# Mutating a nanobody against a CooT family nickel-binding protein

A surface built from β-strands and loops poses a mixed chemical problem: a binder has to cover nonpolar side chains while offering hydrogen bonds to the polar groups it takes away from water. Here the target is a CooT family nickel-binding protein from Chloroflexota, and the binder is a nanobody with three recognition loops, CDR1, CDR2 and CDR3.

Target sequence: MCLSNIFYVDSNGQQQEVMRDVAWMEAHDNGFLFVGLLGEQKFVQGEVRTIDFMDKHSVVLGVNIARHEQVSHASF

Starting nanobody: QVQLQESGGGLVQPGGSLRLSCAASGSTSGILSMGWYRQTPGNQRELVATIIGRRLILYADSLKGRFTISRENAENTVYLQMNSLKPEDTAIYYCKYTKPTGFLDTADYWGQGTQVTVSS

The predicted pose of the binder on its target:
């Protein structure tokens, strides 16, 4: 069984690992709830950028619109 | 900013049943998980059961089949039905709610606890 790892890309393009071995993902208002096999939880604000089902088994998130408006002069 | 109120604890004979309730007030939007933990003197709080997200339910392995967690969606109320109670179930039972607090952070909110005592 291949579990997924969660990454976040900030507005500067820097990618960081948020969570390993995720078994459950659930959409909420402006983000996602991730749950591991032992019930560990993380909530990440953002939008899905990429899901890789084949090679990396990864989900990459990025900045959402509501959060971006507080940094309104960034490169959108 | 979330206040939790447990109820339903008490003294019960072995083999009996109790139903615990936990009601949330205050800033109750965006709750991610609602669950029950218990604690005996000299030990850490241990998981009993939790509802995570909309419908994911986890139980402590040793308690499967005797305890059932459920929720009232409109009221942010979580219940624990405890059947076939044994003396080793004697503990203070706490409800815990988890809520997002920032970009990658969550906060846990705990009730004050309700005593369950199982003895003849």
């Amino acid at each position: 069984m291949c579990l997924s790892n969660i990454f976040y890309v900030d507005s500067n393009g820097q990618q960081q690992e948020v969570m390993r071995d995720v078994a459950w993902m659930e959409a909420h208002d402006n983000g996602f709830l991730f749950v591991g096999l032992l019930g560990e939880q993380k909530f990440v604000q953002g939008e899905v950028r990429t899901i890789d089902f084949m090679d990396k088994h990864s989900v990459v998130l990025g900045v959402n619109i509501a959060r971006h408006e507080q940094v309104s002069h960034a490169s959108f | 900013q979330v206040q939790l109120q447990e109820s339903g604890g008490g003294l019960v004979q072995p083999g009996g049943s109790l139903r615990l309730s936990c009601a949330a007030s205050g800033s109750t939007s965006g709750i991610l998980s609602m669950g029950w933990y218990r604690q005996t003197p000299g030990n850490q709080r241990e998981l009993v059961a939790t509802i995570i997200g909309r419908r994911l339910i986890l139980y402590a392995d040793s308690l499967k089949g005797r305890f059932t967690i459920s929720r009232e969606n409109a009221e942010n109320t979580v219940y624990l039905q405890m059947n076939s109670l044994k003396p080793e179930d004697t503990a203070i039972y706490y409800c815990k709610y988890t809520k997002p607090t920032g970009f990658l952070d969550t906060a846990d909110y705990w009730g004050q606890g309700t005593q369950v005592t199982v003895s003849s």

Every structure and outcome here is computed, and no affinity is measured. Numbering is sequential along each chain, without an antibody scheme. All mutations are in the nanobody, and each mutant is compared with the parent sequence, the best design so far. The starting nanobody cannot be placed reliably on the target.

## p.Gly53Tyr + p.Gly102Leu + p.Asp105Ile

This mutant ranks lower than the parent sequence. Glycines in CDR2 and CDR3 gain bulky side chains, and CDR3 loses a negative charge. Neither design has a dependable pose, so contacts cannot explain the drop.

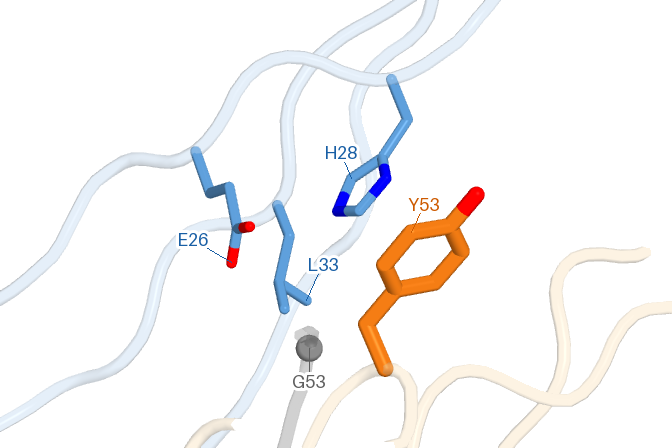
The p.Gly53Tyr site appears with the old residue in gray, the new side chain in orange, and target Glu26, His28 and Leu33 in blue. These views use one predicted model apiece and draw its polar contacts as dashes; only those that persist from model to model count as bonds in the text.

## p.Gly53Val + p.Gly102Thr + p.Phe103Leu

Computed binding goes down. The same glycines become β-branched residues, which restrict backbone motion, and CDR3 gives up an aromatic ring. The binding mode stays unresolved, as does the cause.

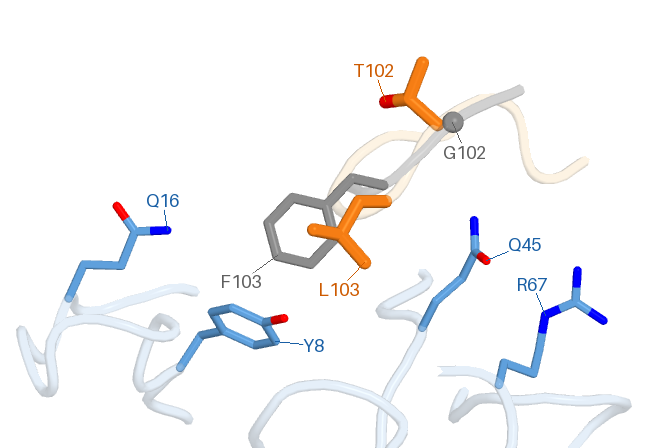
Target Tyr8, Gln16, Gln45 and Arg67 are drawn with p.Phe103Leu + p.Gly102Thr.

## p.Ser33Asn + p.Gly53Met + p.Leu58Ile

The combination is computed to be unfavorable. It puts an amide in CDR1, and a long thioether and a leucine isomer in CDR2. No trustworthy interface emerges to show which change matters.

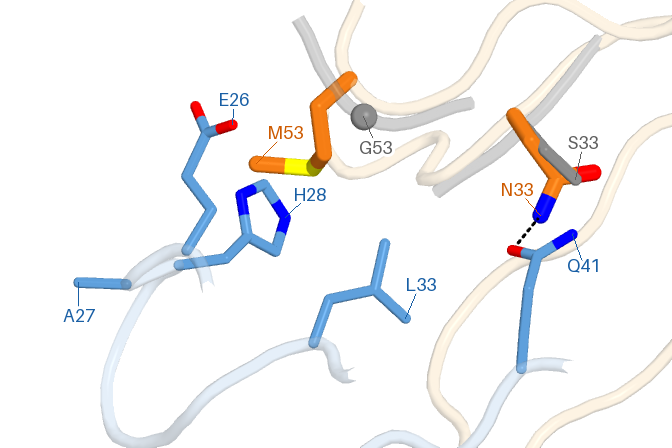
This view shows p.Gly53Met + p.Ser33Asn with target Glu26, Ala27, His28, Leu33 and Gln41.

## p.Gly53Trp

Tryptophan alone is predicted to destabilize the complex. Every mutant replacing binder Gly53 has ranked lower, and this one isolates the position. CDR2 may need glycine's small size or flexibility, although the pose is too uncertain to tell.

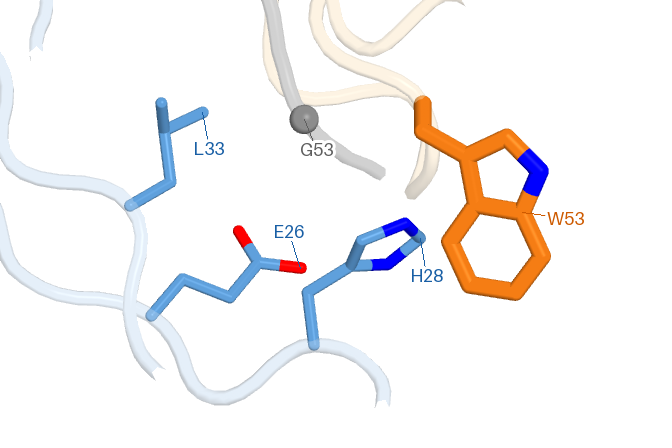
The p.Gly53Trp mutation is shown with target Glu26, His28 and Leu33.

## p.Phe103Tyr

Tyrosine leaves the ranking about the same. Adding a hydroxyl to this CDR3 ring does not settle the nanobody's placement, and the starting sequence remains the parent.

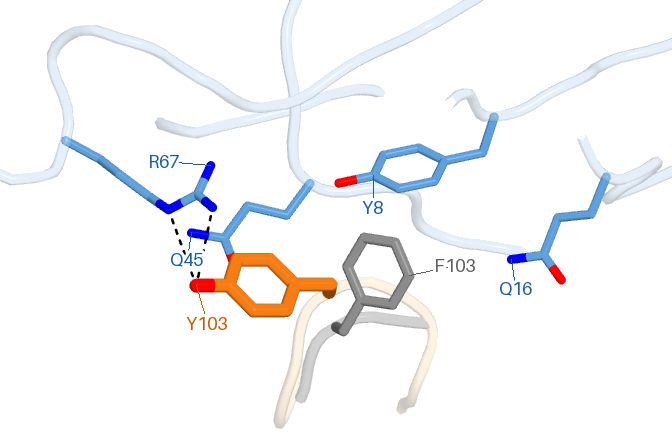
Target Tyr8, Gln16, Gln45 and Arg67 accompany p.Phe103Tyr.

## p.Gly102Ser + p.Phe103Glu

Computed binding is essentially unchanged. A hydroxyl and a carboxylate make CDR3 more polar, but no credible binding mode appears, and neither mutation is kept.

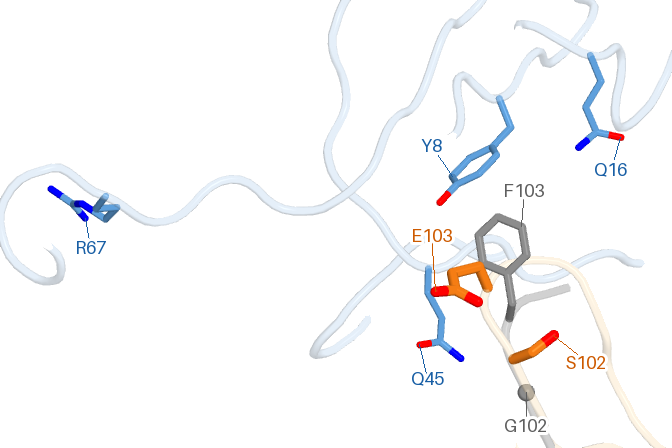
The pair p.Phe103Glu + p.Gly102Ser appears with target Tyr8, Gln16, Gln45 and Arg67.

## p.Ile52Tyr + p.Phe103Gln

This mutant ranks far higher and becomes the parent sequence, now with a well-defined pose. In CDR2, Tyr52 lies against target Val35, Gly39 and Gln41 and hydrogen-bonds to the Gly39 backbone. Tyrosine offers both a flat packing surface and a hydroxyl, whereas an isoleucine side chain cannot form such a bond.

In CDR3, Gln103 contacts target Tyr8 and Gln45, hydrogen-bonding to Tyr8 and, through both side chain and main chain, to the Gln45 backbone. This mutant alone cannot divide the credit between its mutations.

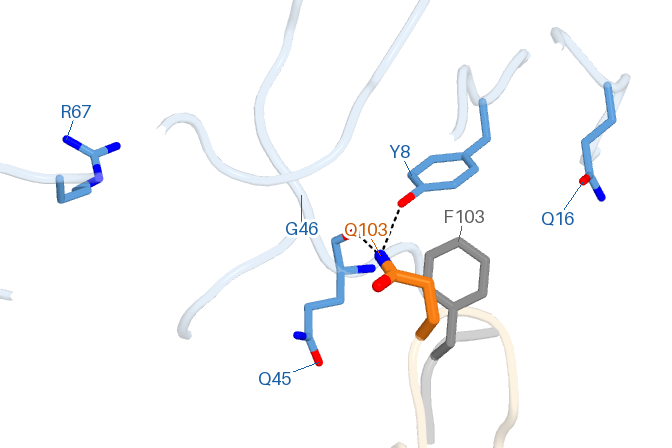
The p.Phe103Gln mutation is drawn with target Tyr8, Gln16, Gln45, Gly46 and Arg67.

## p.Gln103Phe

Restoring phenylalanine is computed to be neutral, so the parent sequence keeps Gln103. The ring still meets target Tyr8, while the glutamine's hydrogen bonds disappear at little apparent cost. Because this mutant differs from the start only by p.Ile52Tyr, that mutation is sufficient for the large predicted gain.

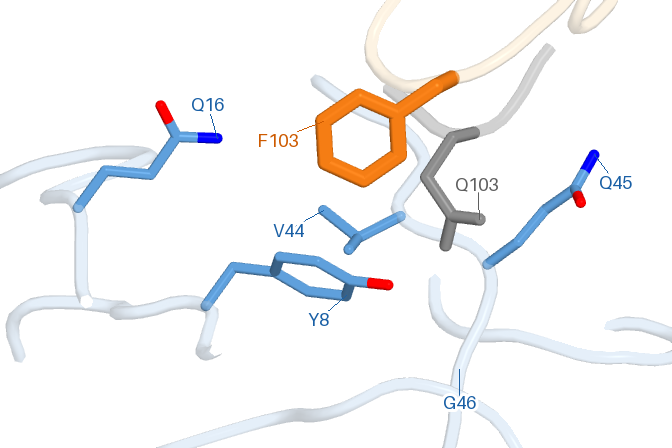
Target Tyr8, Gln16, Val44, Gln45 and Gly46 are shown with p.Gln103Phe.

## p.Leu32Ile

Isoleucine ranks level with the parent sequence and is not adopted. In CDR1, Leu32 touches target His28, Leu33 and Phe43, while Ile32 keeps only the latter two. Binder Ile31 also loses its backbone hydrogen bond to target His28. New hydrogen bonds, from binder Arg54 to the target Ala27 backbone and from the binder Gly102 backbone to target Gln45, may compensate.

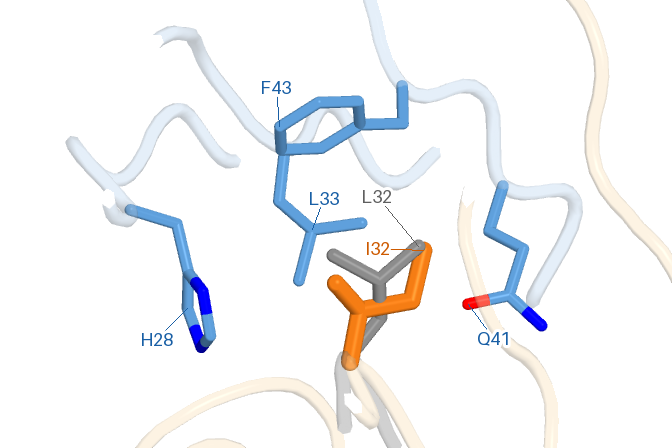
The p.Leu32Ile mutation appears with target His28, Leu33, Gln41 and Phe43.

## p.Arg54Gln + p.Leu58Val

This CDR2 pair is predicted to destabilize the complex. Binder position 54 keeps its backbone hydrogen bond to target Glu26 but loses a positive charge near that acid. Binder Leu58 only grazes target Leu37, Leu38 and Gly39, and the shorter valine makes no consistent contact. Either loss could contribute.

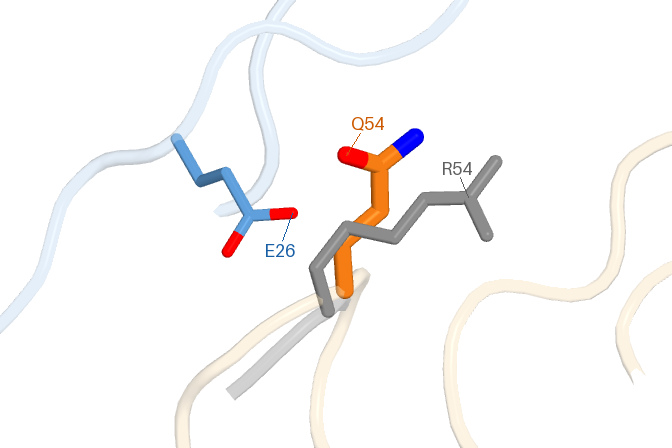
Target Glu26 is drawn with p.Arg54Gln.

## p.Leu32Met

Computed binding goes up with methionine, which joins the parent sequence. Binder Met32 retains leucine's contacts with target His28, Leu33 and Phe43 and also reaches Gln41. Its longer, unbranched chain probably follows this patch better than leucine or isoleucine can. The backbone hydrogen bond to target His28 moves from binder Ile31 to Gly30.

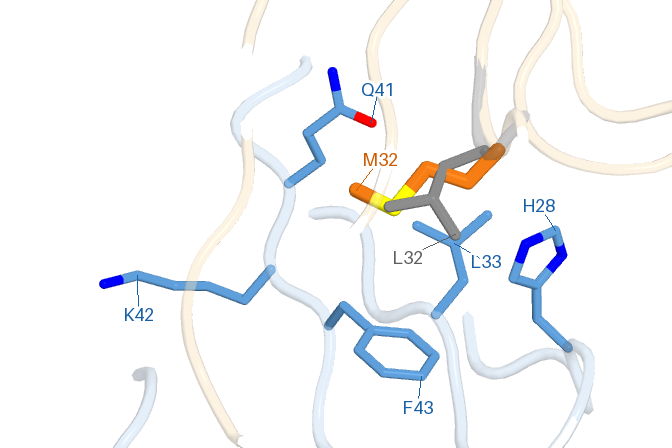
This view shows p.Leu32Met with target His28, Leu33, Gln41, Lys42 and Phe43.

## p.Ser33His

Histidine ranks far lower. Ser33 in CDR1 hydrogen-bonds to target Gln41, a residue also touched by binder Met32 and Tyr52. With an imidazole replacing the small hydroxyl, the nanobody no longer docks convincingly. Crowding, the missing bond or both could be responsible.

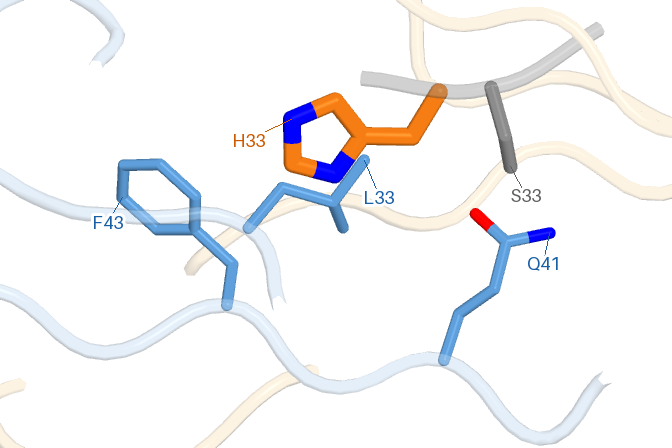
Target Leu33, Gln41 and Phe43 accompany p.Ser33His.

## p.Gln103Phe + p.Leu104Gly

Together these CDR3 mutations are computed to be unfavorable. Binder Phe103 trades glutamine's hydrogen bonds for packing against target Tyr8, Val18 and Val44. Binder Gly104 gives up leucine's contact with target Val44 and forms a main-chain hydrogen bond with target Phe43.

Elsewhere, binder Met32 gains contact with target Lys42, but binder Thr98 loses its hydrogen bond to target Gln41. Since phenylalanine alone is neutral in an earlier parent, glycine is the likelier cause, perhaps by loosening the loop.

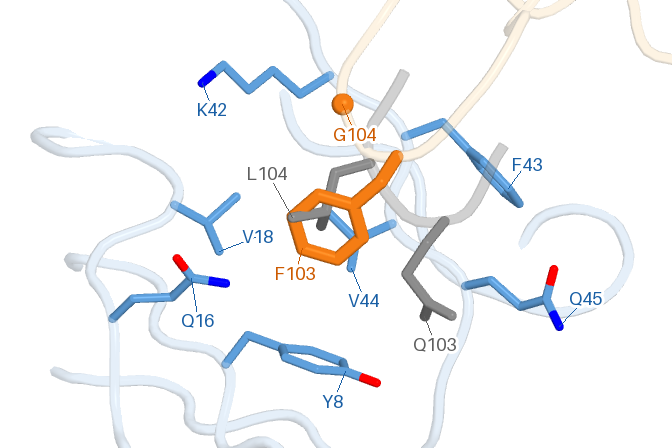
The pair p.Gln103Phe + p.Leu104Gly appears with target Tyr8, Gln16, Val18, Lys42, Phe43, Val44 and Gln45.

## p.Arg54Ser

Computed binding holds steady with serine, and arginine stays. Binder Ser54 preserves the backbone hydrogen bond to target Glu26 and adds one through its hydroxyl, while binder Gln103 stops packing against target Gln45. A positive charge at binder position 54 therefore seems dispensable, at least when another interaction replaces it.

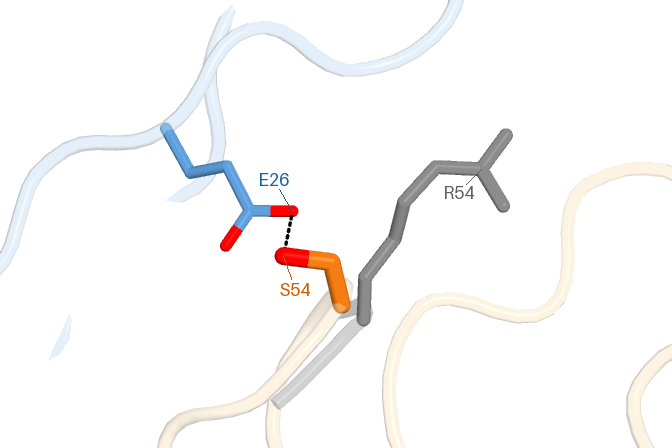
The p.Arg54Ser mutation is shown with target Glu26.

## p.Ser33Ala

Alanine is predicted to destabilize the complex severely, and the pose again becomes unreliable. Being smaller than serine, alanine is unlikely to crowd its neighbors. The simplest reading of both alanine and histidine is that the interface depends on the serine hydroxyl bonding to target Gln41.

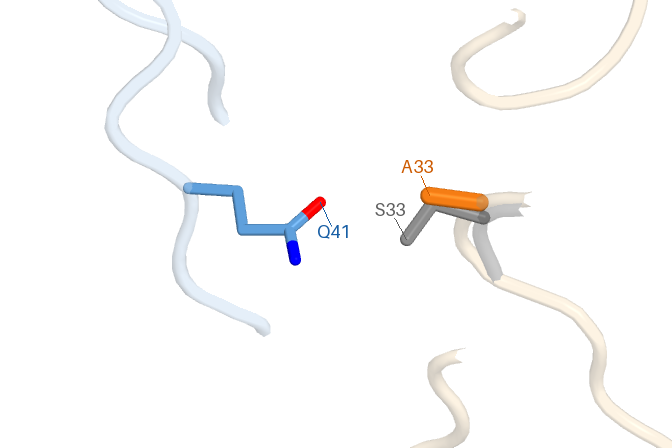
Target Gln41 is drawn with p.Ser33Ala.

## p.Leu56Phe + p.Gln103Phe + p.Leu104Ser

This combination is predicted to stabilize the complex and is carried forward. In CDR2, Phe56 covers target Trp24 and Val35 as leucine does, now with an aromatic face. Binder Phe103 loses glutamine's side-chain hydrogen bonds but keeps the main-chain bond with target Gln45, nestling among target Tyr8, Val44, Gln45, Val71, Ala74 and Phe76.

Binder Ser104 exchanges leucine's contact with target Val44 for one with Phe76 and hydrogen-bonds to the target Ser75 backbone. Serine may help hold the target's C-terminal segment around the ring, an arrangement absent when Phe103 neighbors leucine or glycine. Still, no single mutation can be credited.

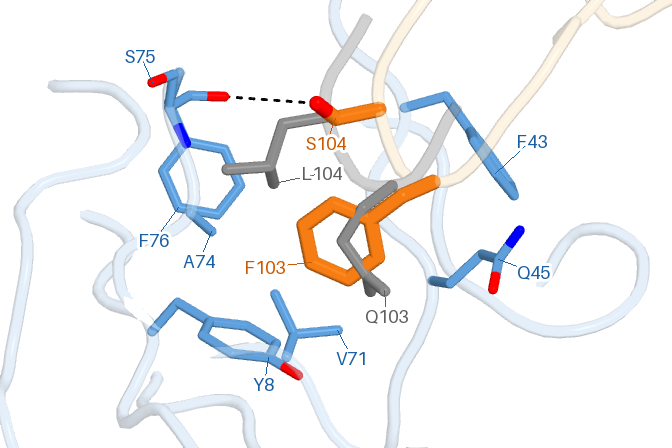
Target Tyr8, Phe43, Gln45, Val71, Ala74, Ser75 and Phe76 are shown with p.Gln103Phe + p.Leu104Ser.

## p.Arg54His + p.Pro100Asn

The ranking hardly moves, and the parent sequence stands. Binder His54 keeps the backbone bond to target Glu26 and replaces arginine's packing with a side-chain hydrogen bond. In CDR3, Asn100 still touches target Phe43 but swaps proline's packing against target His28 for hydrogen bonds to His28 and Asp29. Binder Gly102 loses its bond to target Gln45, which, with the cost of desolvating polar groups, may cancel the gains.

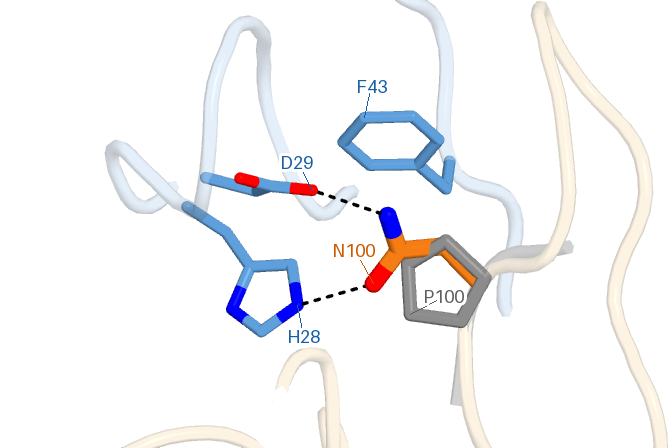
The p.Pro100Asn mutation appears with target His28, Asp29 and Phe43.

## p.Gly30Asn + p.Ile31Pro + p.Met32Ile

These CDR1 mutations are computed to be neutral and are not retained. Binder Asn30 maintains the backbone hydrogen bond to target His28, which binder Pro31, like isoleucine, only brushes. Binder Ile32 loses target Gln41 but keeps His28, Leu33 and Phe43. Methionine thus appears replaceable in this altered loop.

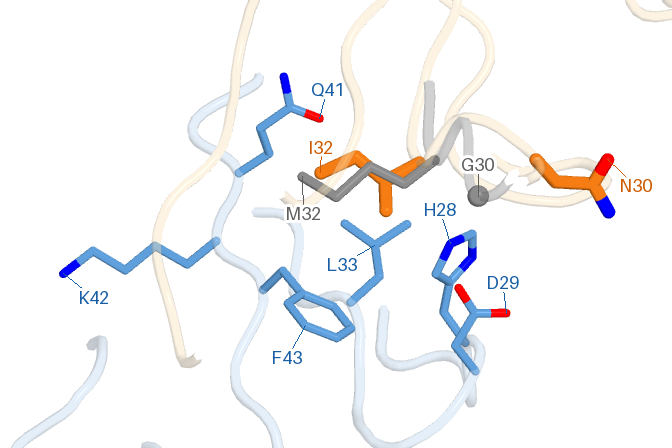
This view shows p.Met32Ile + p.Gly30Asn with target His28, Asp29, Leu33, Gln41, Lys42 and Phe43.

## p.Ile31Leu + p.Pro100Gly + p.Thr106Leu

Computed binding goes down sharply. Binder Leu31 remains at the fringe of target His28, while binder Gly100 loses proline's packing against target His28 and Phe43. In CDR3, Leu106 meets target Gln41 and Lys42, whereas threonine only skims Phe43.

Other contacts also fail: binder Gly30 and Gly102 lose their backbone bonds to target His28 and Gln45, respectively, and binder Met32 leaves target Gln41. A more flexible CDR3 or new bulk beside target Gln41 could explain this wider disturbance.

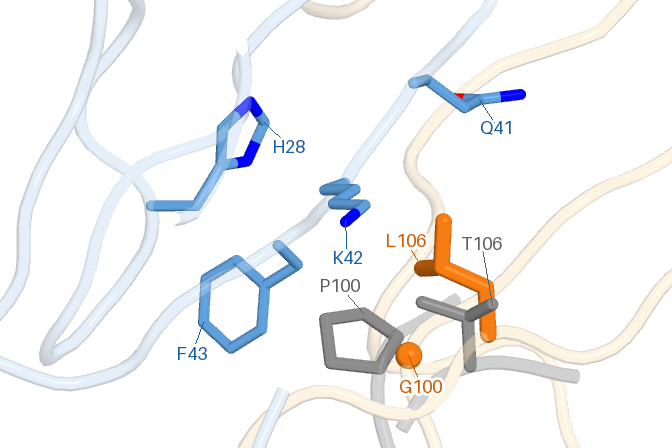
Target His28, Gln41, Lys42 and Phe43 accompany p.Thr106Leu + p.Pro100Gly.

## p.Leu32Met + p.Ile52Tyr + p.Leu56Phe + p.Leu104Ser

The best design overall carries these net mutations, with binder position 103 back at its original phenylalanine. It ranks far higher than the start, and its interface is predicted with confidence.

Final nanobody: QVQLQESGGGLVQPGGSLRLSCAASGSTSGIMSMGWYRQTPGNQRELVATIYGRRFILYADSLKGRFTISRENAENTVYLQMNSLKPEDTAIYYCKYTKPTGFSDTADYWGQGTQVTVSS

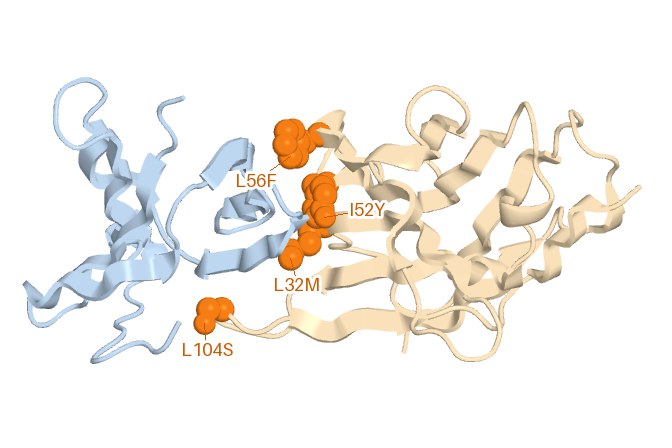
The whole final complex shows the target in pale blue and the binder in pale orange, with side chains that differ from the start as orange spheres.

## What the predictions favor

The predictions favor a binder that surrounds target Gln41 with hydrogen bonds and packing. Binder Tyr52 supplies the ring and hydroxyl that establish the pose, Ser33 and Thr98 offer small hydroxyls to that glutamine, and flexible Met32 links it to the patch of target His28, Leu33 and Phe43.

Around this center, the favored binder sets aromatic Phe56 against target Trp24 and Val35, and Pro100 against target His28 and Phe43. Its aromatic Phe103 and small, polar Ser104 together engage the target's C-terminal segment. Binder position 54 holds target Glu26 through its backbone and accepts arginine, serine or histidine.

In the binder, the predictions argue most clearly against replacing Ser33. They also disfavor bulk at Gly53 and, on the evidence of combined mutations only, glycine at positions 100 and 104, where a side chain otherwise meets the target.